Tuning a minibinder against a polymerase beta nucleotidyltransferase domain

The target is a polymerase beta nucleotidyltransferase domain-containing protein from Bacteria candidate phyla, possibly just one domain of it.

Target sequence: MFSMLDRYIPQIKEVIKDFDPSLRNRYFIFGSSISKERFNDIDIGVIGANASGIRVSDLKEKIEDTTIPYFFDIIDFDSAEKSFTDYVFNNKVLWMN

Starting binder: SMLEKILAKLDNMRKGIKEAAIPFIDAYLETLSLLNALKGKDDDIAEIIKQVKEFADKVIKPFEGMLKTINKPISKVTKLVRAERAANGLPN

Predicted complex (target, then binder):
């Protein structure tokens, strides 16, 4: 079955590479966009933003400048609570790098 | 500021485009789910699936085009907001 997320993965990866050319951080998709057939949001997690000094709001601006007809949430996993990050990684994630 | 208000209105227009596209995509995915459940019962089902996918692509591409179009003024106004904030000593 065709997944609407699969239609847009190449663009998402391209934006991440343009945003972080050295791939100093780890990026992944989680949440309803990979667990459900129907979704409104594409949730992207970022690991390493504190050490790299990268602002997740800059990634959000860059990805909003695409033609992707979904809403994006960019979550800084360095500052997120452990119970949340444990929950996310106990479920499926899709690594972008 | 007036520039920040304009940016918020443009952002609302972009949200409206996404909010119009998503219900069509949801209906398309539901239609495919039902058609796939019938796969193997009739040779015509595979052709119907192909036709529905082709139609859906012809609807989705204009939505993508509308987003490309609205992103241009949003990008320009964003730069103006950043310049205004920098001139006033505010973070960007």
């Amino acid at each position: 079955m065709f997944s609407m997320l699969d239609r847009y993965i190449p663009q998402i990866k391209e934006v991440i590479k343009d945003f972080d050319p050295s791939l100093r951080n780890r990026y992944f998709i989680f949440g309803s966009s990979i667990s459900k057939e129907r979704f409104n949001d594409i949730d992207i997690g970022v690991i390493g933003a504190n050490a790299s000094g990268i602002r997740v709001s800059d990634l959000k601006e860059k990805i909003e400048d695409t033609t992707i007809p979904y809403f994006f949430d960019i979550i800084d996993f360095d500052s997120a609570e452990k119970s949340f990050t444990d929950y996310v990684f106990n479920n499926k994630v899709l690594w972008m790098n | 500021s007036m520039l920040e208000k304009i940016l918020a209105k443009l952002d609302n227009m972009r949200k409206g485009i996404k909010e119009a596209a998503i219900p069509f995509i949801d209906a398309y995915l539901e239609t495919l789910s039902l058609l796939n459940a019938l796969k193997g019962k009739d040779d015509d089902i595979a052709e119907i699936i192909k036709q529905v996918k082709e139609f859906a692509d012809k609807v989705i591409k204009p939505f993508e085009g509308m987003l490309k179009t609205i992103n241009k003024p949003i990008s320009k106004v964003t730069k103006l907001v950043r310049a205004e904030r920098a001139a006033n000593g505010l973070p960007n």

Nothing here is measured in a lab: every structure is predicted, and every outcome comes from a model's score for the interface.

We begin with the starting binder as the reference and try K18->F + E19->L, both in its first helix. The variant is far inferior by the score, and the model cannot place it with confidence. In the reference, binder K18 forms a salt bridge with target E64, hydrogen bonds to the backbone of Y70, and lies against P69, Y70 and F71. Binder E19 also rests on F71. Phenylalanine can pack, but it offers neither charge nor a hydrogen bond donor, which may be the trouble.

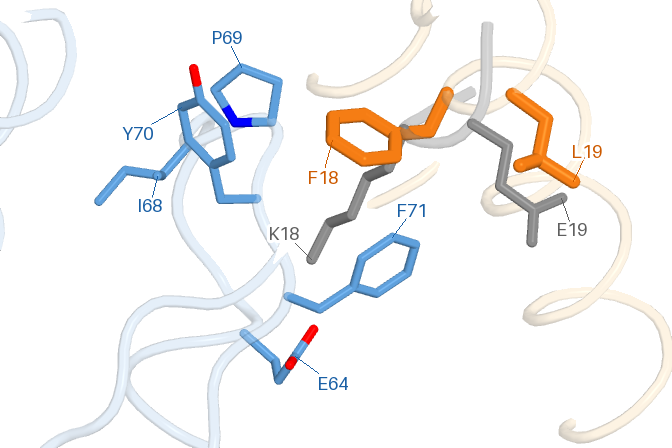
K18->F + E19->L, overlaid on the reference pose near target E64, P69, Y70 and F71, with old side chains gray, new ones orange and target residues blue. Dashes in these pictures mark polar contacts in a single prediction; the discussion ignores those that don't recur across predictions.

Round two brings I25->E + K61->L, one substitution in each helix. By the model, this design is much less likely to bind, and it has no reliable pose. Binder I25 sits against target M4 and Y70, while binder K61 only grazes target R7. Pushing a carboxylate into a greasy patch is a plausible cost, though the two substitutions are not separated.

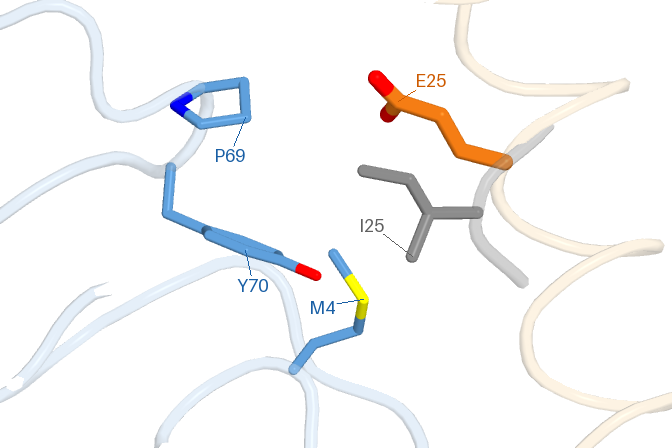
I25->E, overlaid on the reference pose beside target M4, P69 and Y70.

Next comes I22->L + I25->R + N71->Q, which is also far inferior by the score. With no dependable complex, we can only ask what is disturbed. Binder I22 packs against target N40, Y70 and F71, and binder N71, in the second helix, hydrogen bonds to the backbone of target T66. Leucine branches differently, glutamine reaches further, and position 25 again carries a charge. Any of these could spoil the fit.

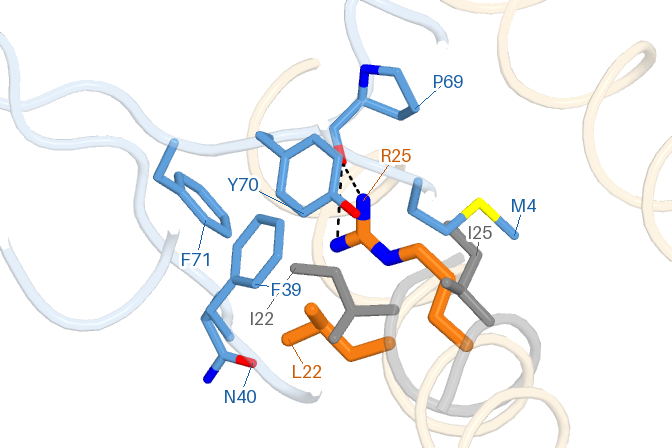
I25->R + I22->L, with target M4, N40, Y70 and F71.

With Y28->M + L29->H + N92->E, the model makes the design less likely to bind. Binder H29 keeps the leucine's contact with target M4, and adds packing on S3 and a hydrogen bond to the backbone of F2. Binder positions 28 and 92 lose faint contacts with target M4 and R55. Elsewhere, binder I25 and N71 each gain a contact, but K18 loses its salt bridge to target E64. Extra contacts, you see, need not add up to a better interface.

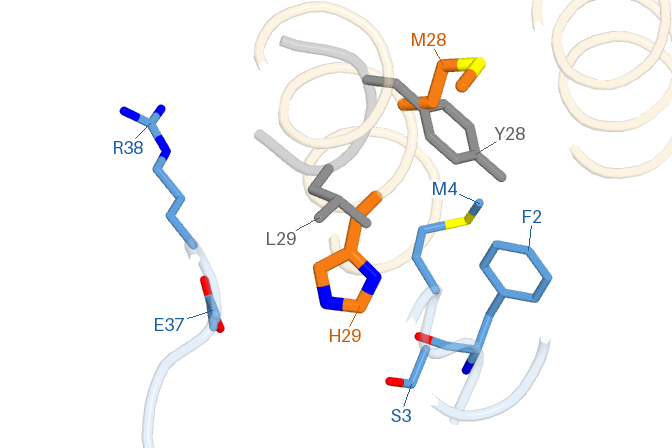
L29->H + Y28->M, with target F2, S3 and M4.

Round five is L7->R + D11->K + R14->Q, early in the first helix. It is superior by the score and becomes the reference. Binder positions 7 and 11 had no lasting contact. Now R7 forms a salt bridge with target E61, and K11 with target E64 and D65. Q14 gives up the arginine's bridge to E64, keeps the hydrogen bond to its backbone, and adds one to D65. Binder K18 also trades its bridge for a bond to that backbone. Matching an acidic helix face with positive charges probably helps, though the credit belongs to the set.

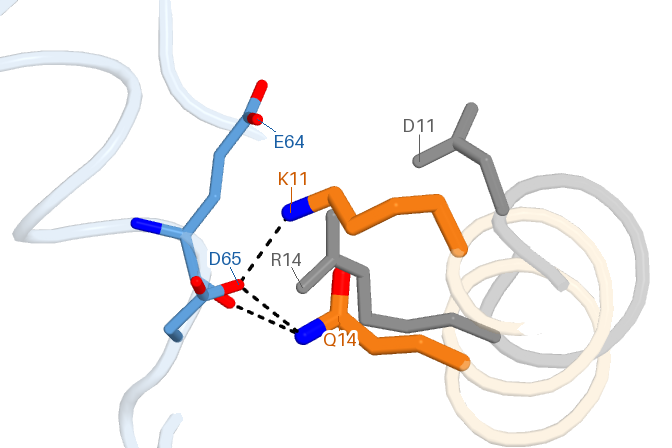
R14->Q + D11->K, with target E64 and D65.

Against this reference, K18->L + E64->D is far less likely to bind, by the model, which finds no trustworthy pose. A leucine side chain cannot make the binder lysine's hydrogen bonds to the backbone of target E64 and Y70. The binder's own E64, in the second helix, pairs with target R7 and hydrogen bonds to Y8. Aspartate keeps the charge but is one carbon shorter, so it may fall short of them.

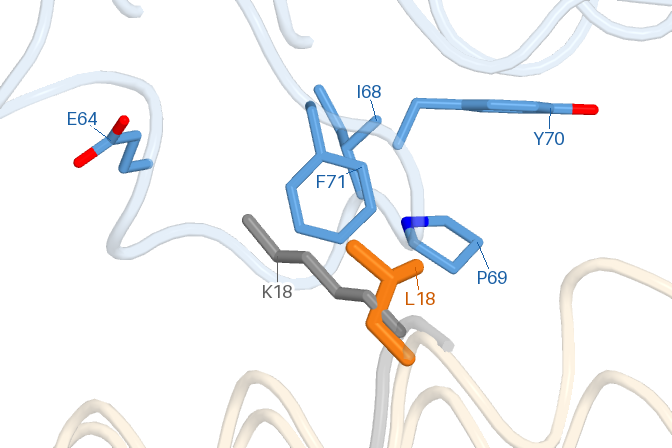
K18->L, overlaid on the reference pose near target E64, P69, Y70 and F71.

Round seven tries I25->V + D26->E + L67->I. By the score it is greatly inferior, and its placement is uncertain. Binder I25 had packed on target M4 and Y70, D26 on target R38, and L67 on target T67 and P69. Each substitution preserves chemical character and alters only length or branching, which suggests that shape matters closely at one or more of these sites.

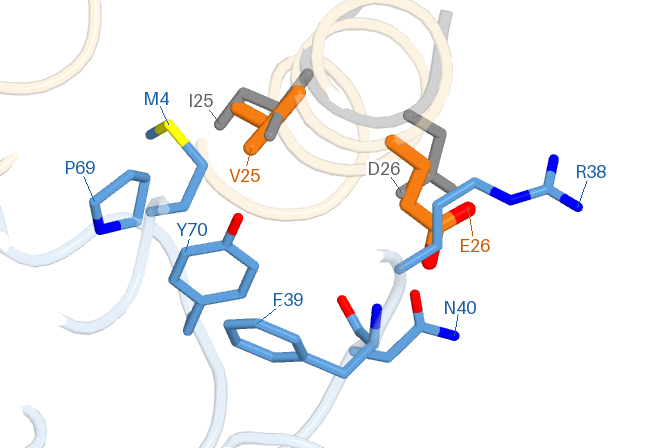
D26->E + I25->V, overlaid on the reference pose near target M4, R38 and Y70.

Now take K15->R + I70->V. The model finds this pair more likely to bind, so we carry both forward. Binder R15 lies on target F71, as the lysine did, and binder position 70 makes no steady contact either way. Arginine's flat end can suit an aromatic ring, but the contacts are unchanged and do not explain the gain.

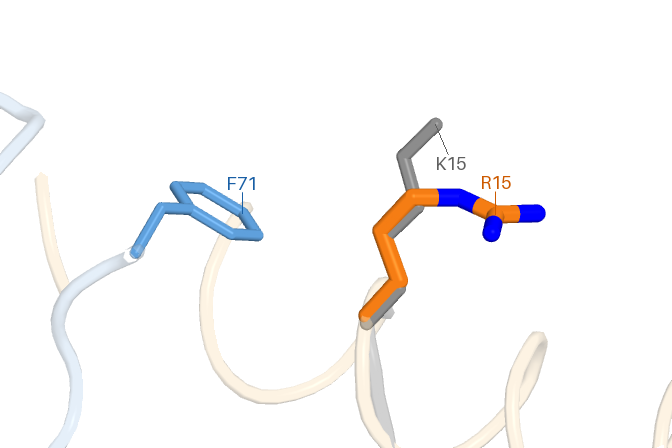
K15->R, with target F71.

In round nine, S33->K + D42->N comes out about level by the score, and the reference stays. Binder K33, in the first helix, makes a salt bridge to target E37 where serine had no contact. Loop position 42 remains away from the target. Perhaps a bridge at the edge of the site, competing with water, is worth little.

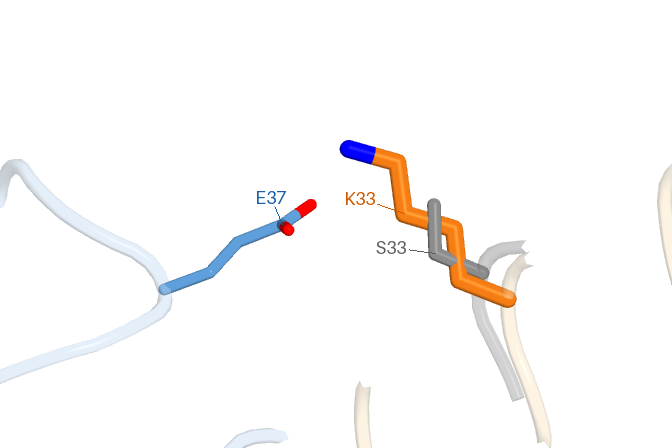
S33->K, with target E37.

The combination S33->K + N36->E + T69->D is about as likely to bind as the reference, by the model, and is not kept. Binder K33 again pairs with target E37, and this time it packs on F2 as well. Binder E36 swaps the asparagine's light touch on target M1 for packing on F2, while D69 contacts nothing. Reaching toward the target's N-terminus seems to earn little.

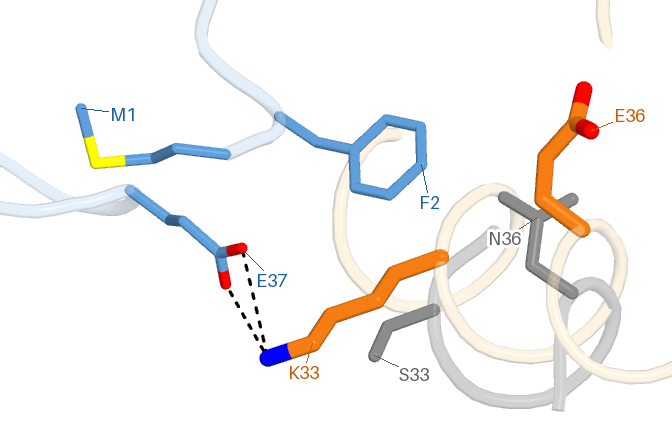
S33->K + N36->E, with target M1, F2 and E37.

Round eleven, N12->D + A56->G + T69->D, leaves the score essentially where it was, so we set it aside. None of these helical binder positions holds a contact before or after. Binder E64 picks up some packing on target Y8, with no evident benefit.

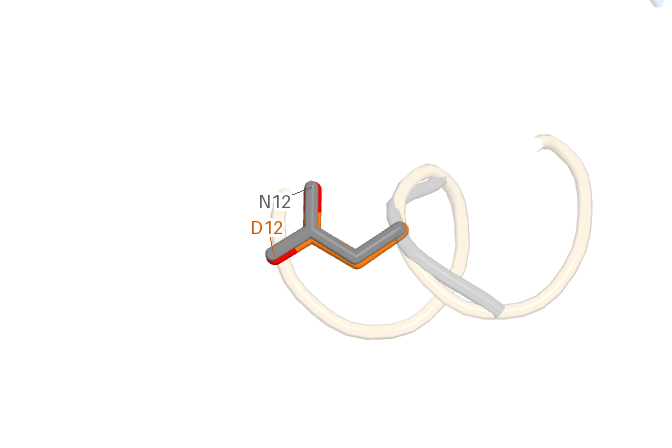
N12->D, with no target residue near enough to draw.

We turn to K11->R + I25->V + L29->M. The model rates it much less likely to bind and cannot settle on a complex. Binder K11 had bridged target E64 and D65, while I25 and L29 both rested on target M4. Arginine retains the charge, and methionine stays hydrophobic. Valine at 25 is shared with round seven, so lost packing there is a reasonable suspect, though an unproven one.

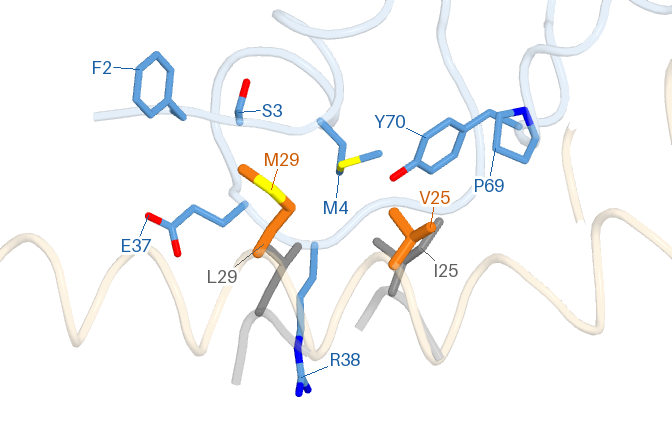
L29->M + I25->V, with target M4, R38 and Y70.

For Q14->D + K18->V + L67->M, the verdict is far inferior by the score, with no convincing pose. Aspartate would put a negative charge where binder Q14 hydrogen bonds to target D65 and the backbone of E64, inviting repulsion. Valine lacks the reach and the amine of binder K18. Methionine reshapes the binder's contact with target T67 and P69. We cannot tell which matters most.

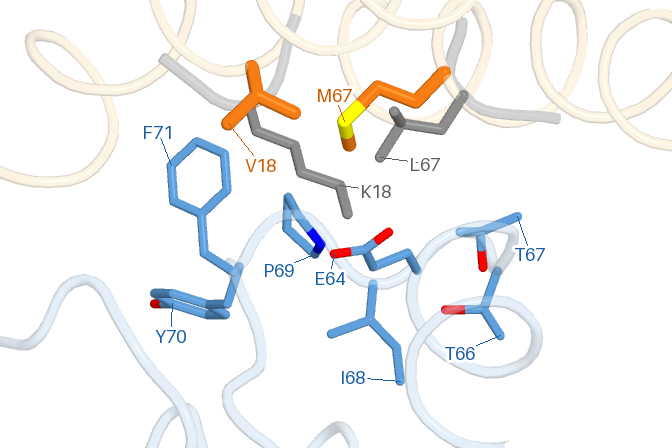
K18->V + L67->M, overlaid on the reference pose near target E64, T67, P69 and Y70.

Round fourteen tests E19->F + I22->L + L67->Q. Binding is far less likely, by the model, and the arrangement of the chains is unresolved. All of these binder residues had lain along the target's stretch from T67 to F71. Phenylalanine might crowd target F71, leucine may fit Y70 and F71 less well than isoleucine, and glutamine brings a polar group to P69.

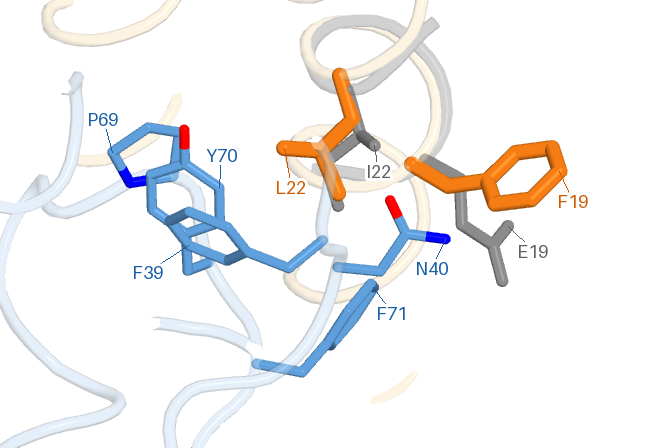
I22->L + E19->F, with target N40, Y70 and F71.

With N36->E + S75->E, the score hardly moves and the reference holds. Binder position 36 loses its marginal contact with target M1, and position 75, in the second helix, has none to lose. Both appear to tolerate an acid without profiting from it.

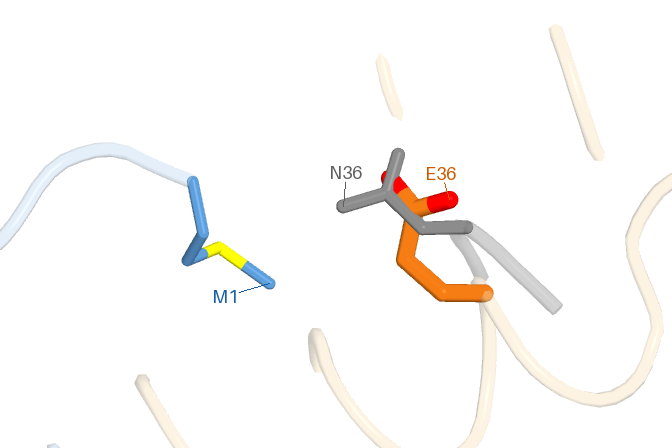
N36->E, with target M1.

Then we have E30->W + I60->T + E64->Q, far inferior by the score and without a credible pose. In this reference, binder E30 just brushes target R38, and I60 brushes target M4, R7 and Y8. Binder E64 does more, forming a salt bridge to target R7 and a hydrogen bond to Y8. Glutamine keeps the length but drops the charge. Together with round six, this hints that the position needs both, although bulky tryptophan or polar threonine could also be responsible.

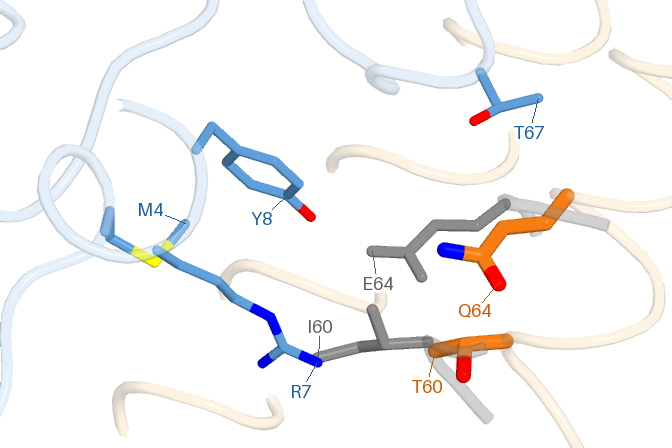
E64->Q + I60->T, with target M4, R7, Y8 and T67.

In round seventeen, R15->K + A37->K + R82->K is neither more nor less likely to bind, by the model, and is dropped. Binder K15 still lies on target F71, K82 preserves the arginine's salt bridge to target E61, and K37 makes no contact. Lysine returns to position 15 at no apparent cost, so we should be wary of crediting arginine for round eight.

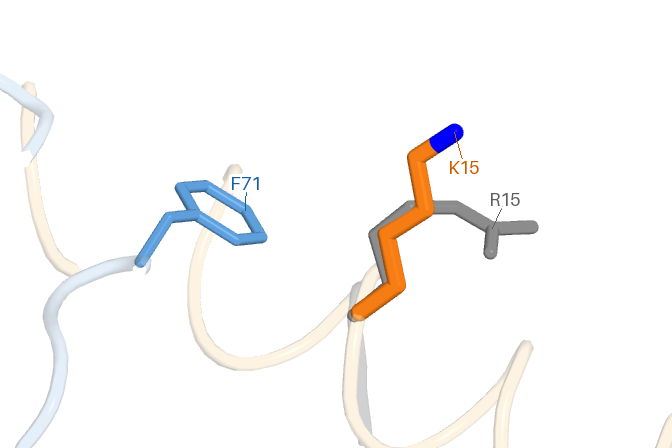
R15->K, with target F71.

The set I60->M + L67->Q + N92->Q proves markedly inferior by the score, and the model is unsure where it sits. Binder I60 had lightly touched target M4, R7 and Y8, and the terminal N92 had hydrogen bonded to target R55. Binder L67 again gives way to glutamine over target T67 and P69. Every replacement of this leucine has come with a large drop, suggesting a snug hydrophobic fit, but none is tested alone.

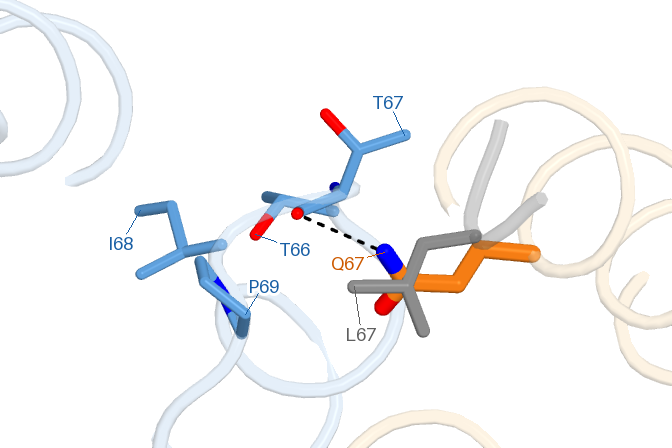
L67->Q, with target T66, T67, I68 and P69.

Round nineteen is P23->K + S33->K + P62->K. It is more likely to bind, by the model, and takes over as the reference. None of the lysines makes a steady target contact, not even K33. Elsewhere, binder I60 now packs on target R7, and binder E64 on Y8. Proline lacks the backbone NH that a helix uses for hydrogen bonding, so removing one from each helix may steady the scaffold. That is an inference, though it fits S33->K bringing no gain in earlier combinations.

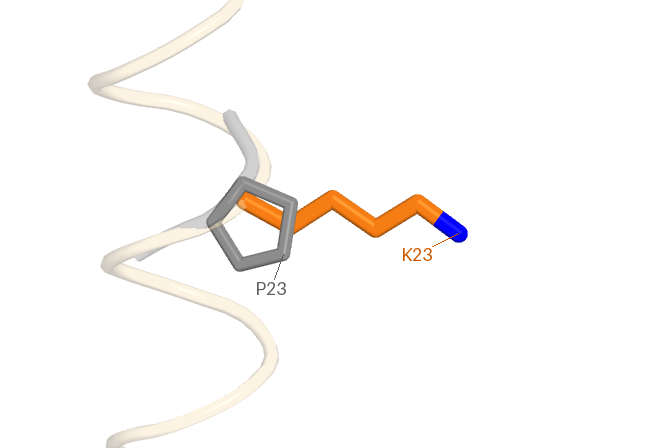
P23->K, with no target residue near enough to draw.

This design is the best overall, far superior to the start by the score and with a confidently predicted interface. It carries L7->R + D11->K + R14->Q + K15->R + P23->K + S33->K + P62->K + I70->V.

Final binder: SMLEKIRAKLKNMQRGIKEAAIKFIDAYLETLKLLNALKGKDDDIAEIIKQVKEFADKVIKKFEGMLKTVNKPISKVTKLVRAERAANGLPN

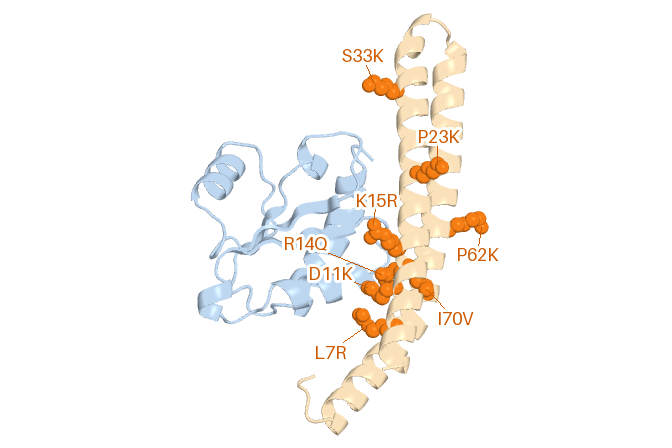
The whole final complex, with the target pale blue, the binder pale orange, and side chains that differ from the start as orange spheres.

So what does this target want? Facing its acidic E61, E64 and D65, the predictions favor positive side chains at binder positions 7 and 11 and a neutral hydrogen bonder at 14. They favor lysine at 18, long enough to lie across target P69 and F71 while bonding to the backbone. Facing target R7 and R38, they favor acids: binder D57 and E64 for the first, and D26 and E30 for the second.

Between these charged patches, the predictions favor keeping the hydrophobic shapes as they are, with binder I22 on target Y70 and F71, I25 on M4, and L67 on T67 and P69. Binder E19 and either arginine or lysine at 15 cover target F71, and binder N71 holds the backbone of target D65 and T66. Helices without prolines at 23 and 62 also appear to be preferred.

The predictions argue against hydrophobic replacements at binder 18, a charge at 25, a shorter or neutral residue at 64, and even conservative swaps at 22, 25 and 67. Extra contacts near target F2 and E37 bring no predicted gain. Since every round combines substitutions, treat each of these preferences as a hypothesis to test on its own.